Designing a nanobody against ribosomal protein uL29

The target is uL29, a protein of the large ribosomal subunit, here from an unclassified Parcubacteria group organism. The site is a helical surface where exposed hydrophobic side chains lie among many charged ones. The binder is a 122-residue nanobody, numbered sequentially along the chain rather than by an antibody scheme.

Target sequence: MKQKKVRERTDDDLRDLFIQLKERLRVLRFDLAAGKVKNVREIRSVKKDIARILTEIRSRNKKQEASDK

Starting nanobody: QVQLVETGGGLVQAGGSLRLSCAASGNISSFPVMGWYRQAPGKQRELVAAITSFGRTRYADSVQGRFTISRDNAKNAVYLQMNSLTPEDTAVYFCNAVGLSRRLPGEIDDYWGQGTQVTVSS

Computed backbone of the complex, before any changes:
């Protein structure tokens, strides 16, 4: 998922997408322990998507704190 | 690194309330998402509640309306208020904090506490 698409999401969407991807990551890690080799690349992709979402949440929080002063 | 310590668990009667606290050794304002998960015996860990740094919350359907997550950056803590408890809420409750890795760009740090037992008797 590209950063541009992350920036298009609402605060509620970012929260929900983070939760979805974190659950996906848990499932992928469980499957990896069961010997499914294909999901290693998907684990890396999901971690990158989570990092992009966290970056955007952090950016919005800094913006909100500046406005609320 | 960051350590998370849960407190407030225990034994409570059905219909009762508990408040869980998660104290962090690091600055929680640097974590875009924090939350509570739980694991009952023989079951997989499941989300209970999550909160973003801008205050958006999400709850599992089974706890919606009964549980409230909050974060207090001044006290460096996250809380879970649990009301109208039922025996199905019996589990070990884990605090979770997720942030960007400071060591590896594009990586995440995913911190977990050791858990606190909540037991709801009928």
């Amino acid at each position: 998922m590209k950063q541009k698409k992350v920036r298009e999401r609402t605060d509620d969407d970012l929260r929900d997408l983070f939760i979805q991807l974190k659950e996906r990551l848990r499932v992928l890690r469980f499957d990896l322990a069961a010997g499914k080799v294909k999901n290693v690349r998907e684990i890396r992709s999901v971690k990158k998507d989570i990092a992009r979402i966290l970056t955007e949440i952090r950016s919005r929080n800094k913006k909100q704190e500046a406005s609320d002063k | 690194q960051v350590q998370l310590v849960e407190t407030g668990g225990g034994l409570v009667q059905a219909g009762g309330s508990l408040r869980l606290s998660c104290a962090a050794s690091g600055n929680i304002s640097s974590f875009p998402v924090m939350g509570w998960y739980r694991q009952a015996p023989g079951k997989q860990r499941e989300l209970v509640a999550a909160i973003t740094s801008f205050g958006r919350t999400r709850y599992a359907d089974s706890v919606q309306g009964r549980f409230t997550i909050s974060r207090d950056n001044a006290k460096n803590a996250v809380y879970l208020q649990m009301n109208s408890l039922t025996p199905e809420d019996t589990a070990v409750y884990f605090c979770n904090a997720v942030g960007l890795s400071r060591r590896l760009p594009g990586e995440i740090d995913d911190y977990w506490g050791q858990g606190t037992q909540v037991t709801v008797s009928s």

Every structure and binding outcome here is computed, not measured. Each variant is built on and compared with the incumbent, the best design so far, which is initially the starting nanobody.

1. The model suggests that R102P+D109E leaves affinity far lower than before. Neither CDR3 residue holds a steady target contact in the incumbent, so lost contacts don't explain this. Proline may restrict the loop's shape, but its effect can't be separated from the glutamate's.

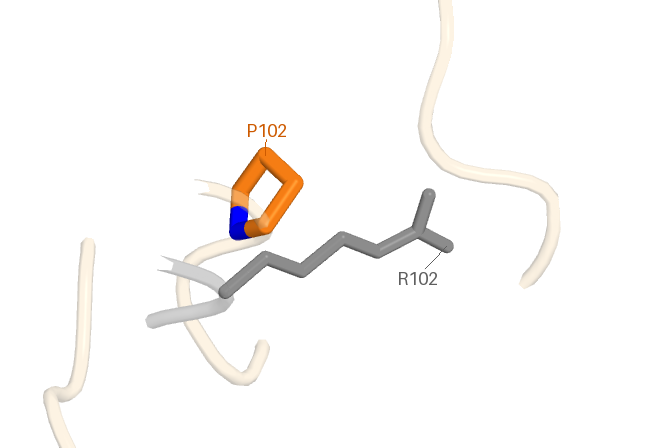
R102P overlaid on the earlier pose, with the old side chain gray, the new one orange and no target residue (blue in these close-ups) near enough to draw. In every panel, a dashed line is a polar contact in that particular model; some don't hold up in repeat predictions, and the text doesn't count them.

2. With G99S+D110S, predicted affinity drops far below the incumbent's. In CDR3, Gly99 only grazes target Leu54, while Asp110 forms a salt bridge with target Lys22. Serine removes that charge at 110 and adds a side chain at 99; either could matter.

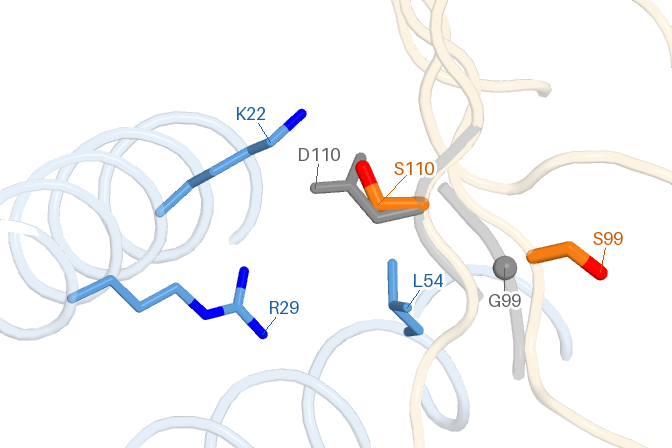
G99S+D110S overlaid on the earlier pose, with target Lys22, Arg29 and Leu54.

3. Binding after T52D is predicted to be greatly reduced. Thr52 in CDR2 packs against target Arg15 and Ile57. Aspartate might seem a good partner for the arginine, but it probably puts a poorly solvated charge against the isoleucine.

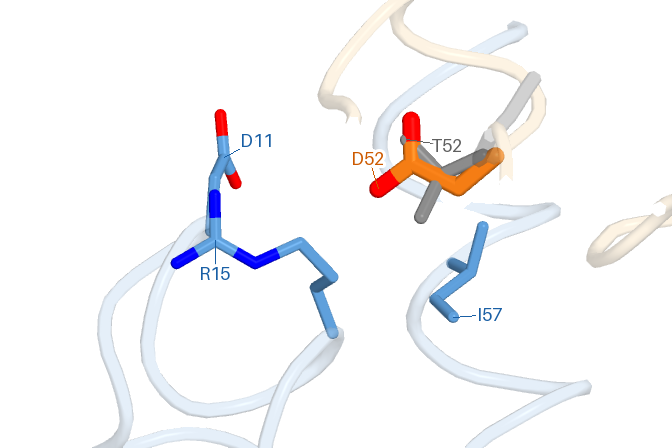
T52D overlaid on the earlier pose, with target Asp11, Arg15 and Ile57.

4. Modelled engagement by the F54L+L100V variant wanes sharply. Phe54 in CDR2 rests on target Asp11, Ile57 and Arg60, and Leu100 in CDR3 on target Ala51, Leu54 and Thr55. Both replacements are smaller hydrophobes, and this variant can't show which is responsible.

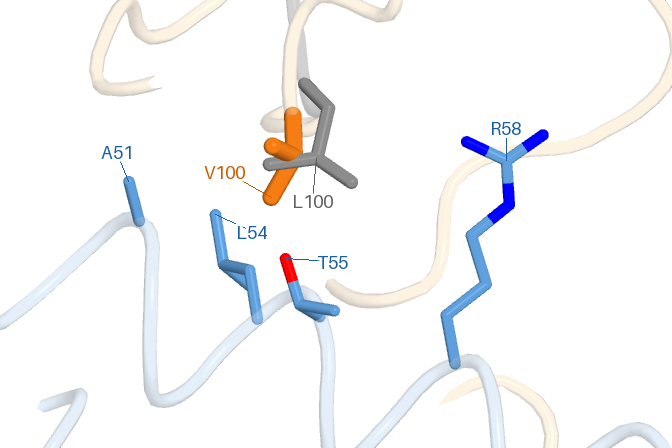
L100V beside target Ala51, Leu54, Thr55 and Arg58.

5. G99Y is predicted to leave affinity much lower. The glycine it replaces just brushes target Leu54, and the variant finds no reliable binding geometry. There may be no room for a ring, or CDR3 may need glycine's backbone freedom.

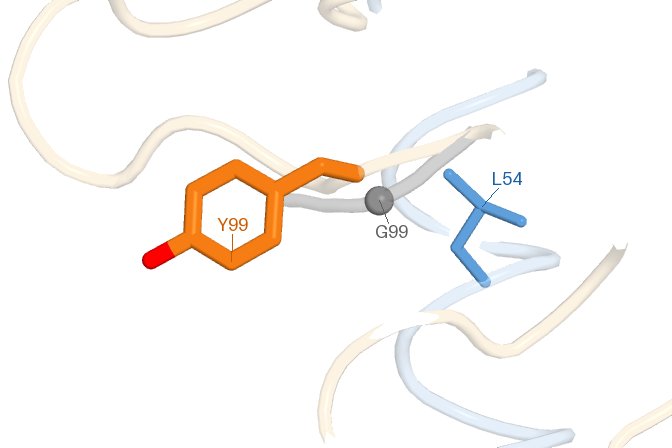
G99Y overlaid on the earlier pose, with target Leu54.

6. For R56Q+G99F, computed affinity falls steeply. Arg56 in CDR2 lies against target Asp11, Asp12 and Arg15, forming a salt bridge with Asp12 that glutamine cannot make. Another ring at 99 could also account for the loss.

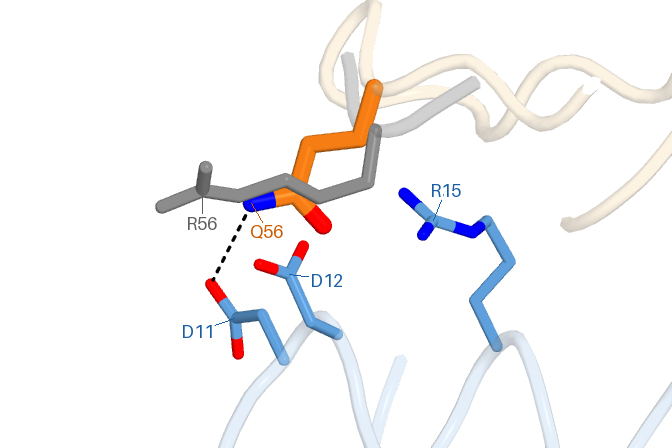
R56Q beside target Asp11, Asp12 and Arg15.

7. Predicted binding after P32F+F54L is much weaker. Pro32 in CDR1 sits on target Leu54 and Ile57, and the binder's Phe54 also touches that Ile57. Changing both may disturb their shared patch, though neither substitution is tested alone.

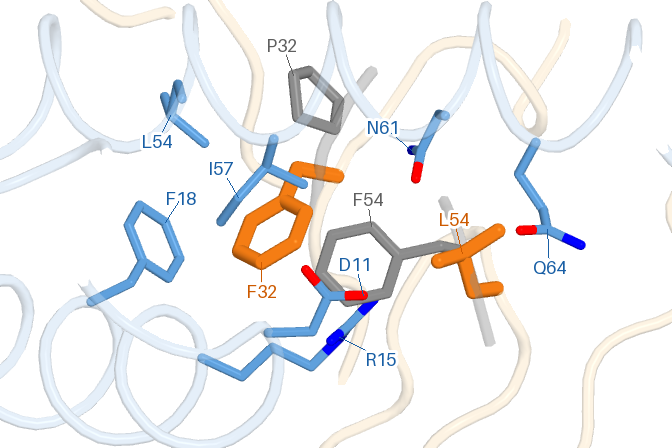
P32F+F54L with target Asp11, Arg15, Phe18, Leu54, Ile57, Asn61 and Gln64.

8. Engagement by the D110Q variant fades markedly in the model. Glutamine can still hydrogen bond but cannot replace the salt bridge to target Lys22. With nothing else changed, this suggests that the charge at binder position 110 matters.

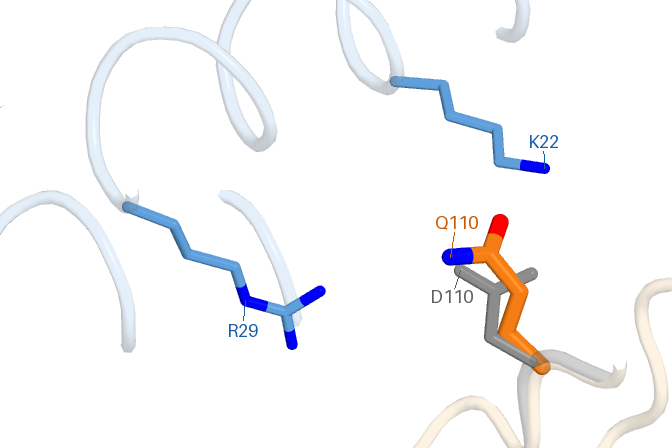
D110Q overlaid on the earlier pose, with target Lys22 and Arg29.

9. The model puts affinity for R58L+D110L far below the incumbent's. The binder's Arg58, in CDR2, packs against target Arg15 and Ile19 and pairs with Asp16, though it brings its positive charge close to Arg15. Losing Asp110 could be enough to explain the result, so we learn little about position 58.

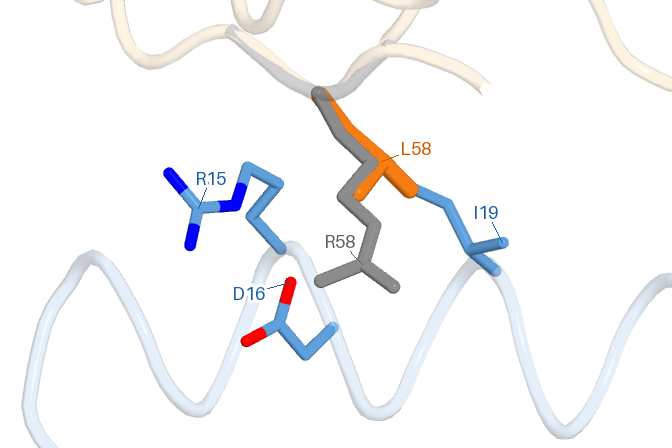
R58L overlaid on the earlier pose, with target Arg15, Asp16 and Ile19.

10. With R56Y, predicted affinity decreases greatly. Tyrosine offers bulk and a hydroxyl, but no charge to pair with target Asp12. The acidic patch of target Asp11 and Asp12 seems to want a cation.

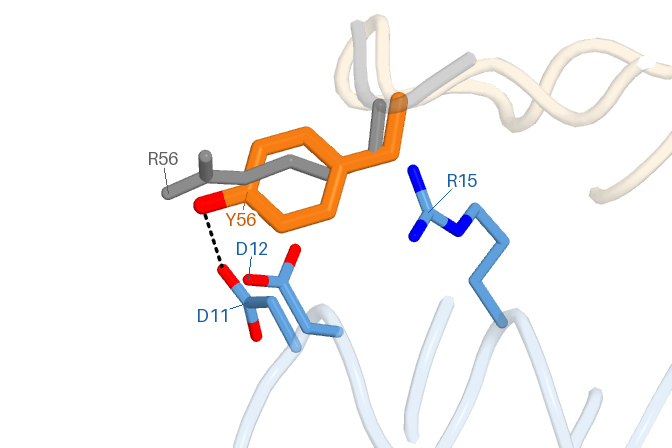
R56Y beside target Asp11, Asp12 and Arg15.

11. Binding after F54I+I108N is expected to be severely reduced. Ile108 in CDR3 covers target Ile50, Ala51 and Leu54, a nonpolar surface that asparagine should suit poorly. The simultaneous swap of the CDR2 ring for a beta-branched side chain may contribute.

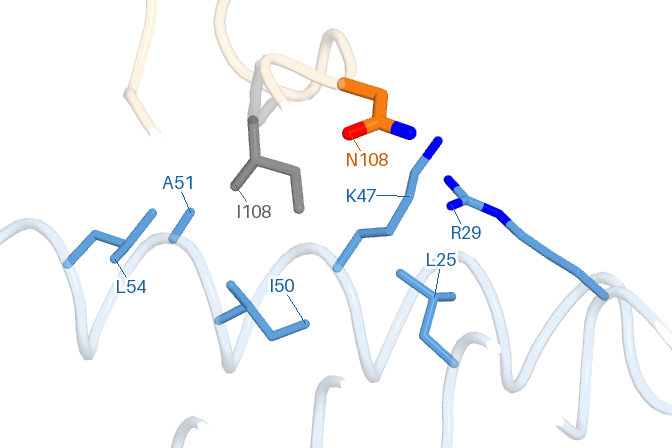
I108N overlaid on the earlier pose, with target Leu25, Arg29, Lys47, Ile50, Ala51 and Leu54.

12. Computed engagement by the V33I+I108G variant falls away sharply. Val33 in CDR1 leans on target Phe18, where isoleucine could be crowded. Glycine at 108 removes a hydrophobic side chain altogether, a plausible but unproven cause.

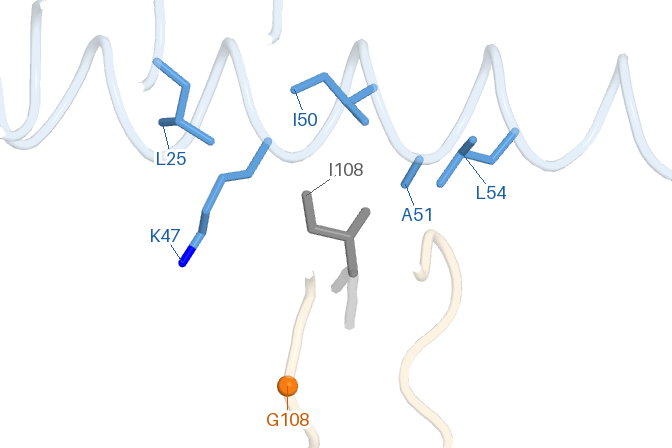
I108G overlaid on the earlier pose, with target Leu25, Lys47, Ile50, Ala51 and Leu54.

13. The model suggests that R58A leaves affinity higher than before. Alanine still touches target Arg15 but gives up the Ile19 contact and the Asp16 salt bridge. Relief of the repulsion with Arg15 presumably outweighs those losses. Elsewhere, framework Gln44 gains packing against target Arg26, and binder Ile108 loses target Leu54. This variant becomes the incumbent.

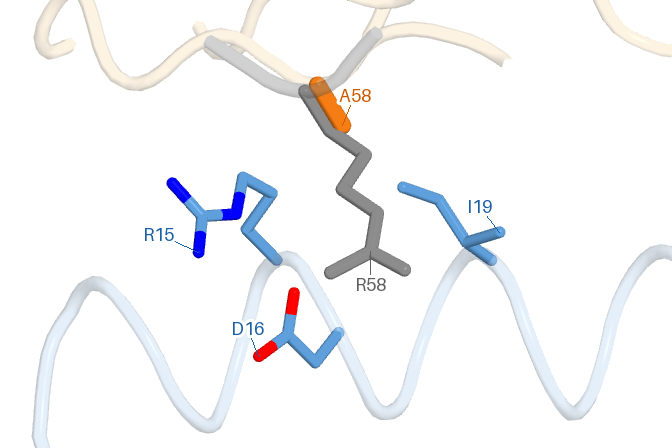
R58A beside target Arg15, Asp16 and Ile19.

14. With P32D+I108Y, predicted affinity rises far above the incumbent's. Asp32 keeps proline's contact with target Leu54, lets go of Ile57 and forms a salt bridge with target Arg58. Tyr108 retains target Ile50 and Ala51 and extends to Lys47 and Leu54, as a broad ring can. Binder Arg56, Val98 and Leu100 gain packing on target Asp12, Leu54 and Arg58, respectively.

The binder gives up Glu107's salt bridge to target Lys47, Tyr37's hydrogen bond to Lys22 and Gln44's packing on Arg26. Both substitutions carry forward, and this comparison can't divide the credit.

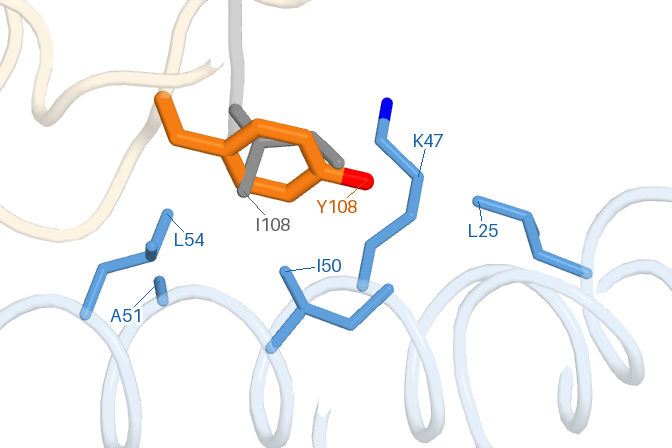
I108Y beside target Leu25, Lys47, Ile50, Ala51 and Leu54.

15. Binding after V33Y+L100V is predicted to be far weaker. Tyrosine may be too large where Val33 meets target Phe18, and valine may not span the target Ala51, Leu54, Thr55 and Arg58 that Leu100 now covers. Both variants containing L100V have fared badly, but each carries a second change.

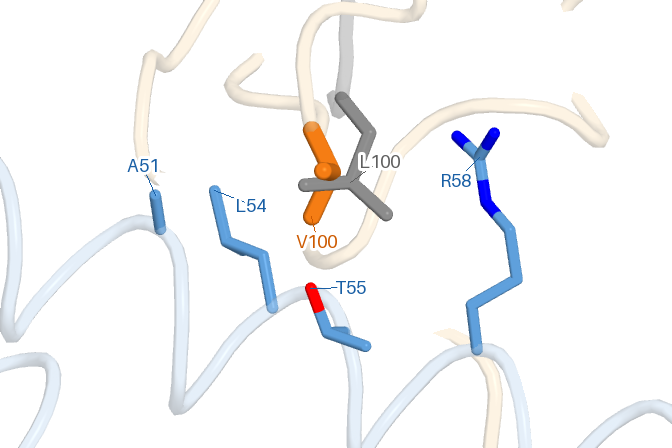
L100V overlaid on the earlier pose, with target Ala51, Leu54, Thr55 and Arg58.

16. Modelled engagement by the F54L+T57A variant strengthens. The binder's new Leu54 keeps target Asp11, Ile57 and Arg60 and adds Asn61. Ala57 preserves the hydrogen bond to target Arg15, which uses the binder's backbone and needs no threonine. Binder Ser30 gains a backbone hydrogen bond to target Arg58, while Ser53 and Arg56 lose packing on target Asn61 and Asp12, respectively.

Both substitutions join the incumbent, with neither isolated. The earlier losses involving F54L may therefore reflect its partner substitutions or the older background.

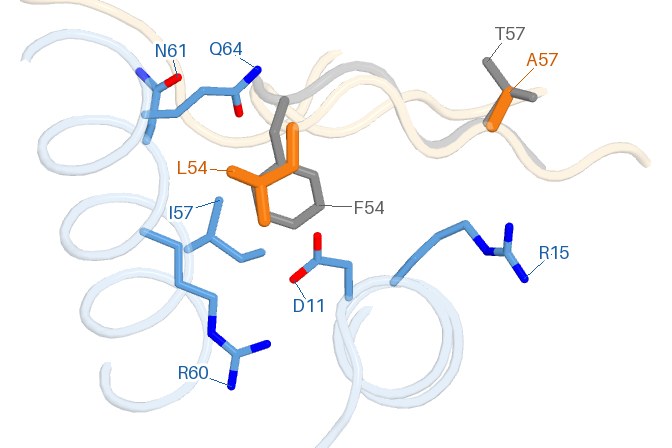
F54L+T57A with target Asp11, Arg15, Ile57, Arg60, Asn61 and Gln64.

17. The model suggests that S53F+L100F leaves affinity much lower. Ser53 in CDR2 only skims target Ile57 and Asn61, while Leu100 is already well seated on target Ala51, Leu54, Thr55 and Arg58. Either ring might crowd the helix.

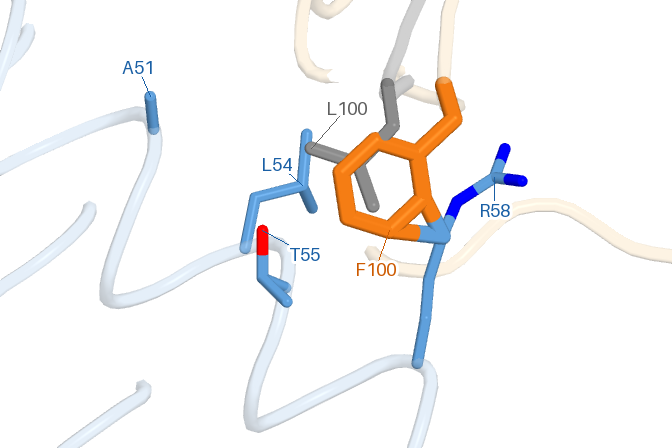
L100F beside target Ala51, Leu54, Thr55 and Arg58.

18. With D32P, predicted affinity drops far below the incumbent's. Restoring the original proline removes the carboxylate that pairs with target Arg58, and no dependable pose remains. Asp32 thus matters in this background, probably through that salt bridge, although proline also constrains the backbone.

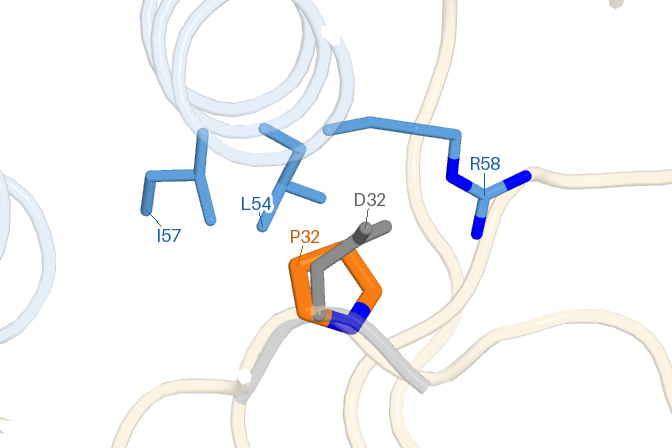
D32P overlaid on the earlier pose, with target Leu54, Ile57 and Arg58.

The best design overall is variant 16, which carries P32D+F54L+T57A+R58A+I108Y. It has a confidently modelled interface and is predicted to bind far better than the starting nanobody.

Final nanobody: QVQLVETGGGLVQAGGSLRLSCAASGNISSFDVMGWYRQAPGKQRELVAAITSLGRAAYADSVQGRFTISRDNAKNAVYLQMNSLTPEDTAVYFCNAVGLSRRLPGEYDDYWGQGTQVTVSS

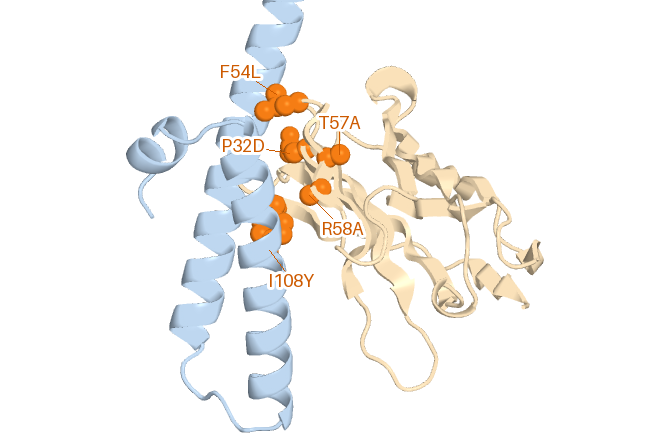
The final complex, with the target pale blue, the binder pale orange and side chains that differ from the start as orange spheres.

The predictions favor a binder that covers this target's hydrophobic patches and matches the charges around them. The best-supported charges are Asp32 for target Arg58, Asp110 for target Lys22, and Arg56 for target Asp11 and Asp12. At binder position 58, facing target Arg15, alanine is preferred to arginine.

For packing, the favored design puts Leu100 and Tyr108 on the helix face around target Ala51 and Leu54, and Val33 and Val98 on target Phe18. Its Thr52 and Leu54 meet target Ile57, while Leu47 and Ala50 cover target Ile19. Most of these choices are untested individually.

The predictions argue against removing the charges at binder positions 32, 56 and 110, putting an acid at 52, or enlarging Gly99. With less certainty, since the evidence comes from paired substitutions, they also discourage resizing Val33 or Leu100 and placing glycine or a small polar residue at 108.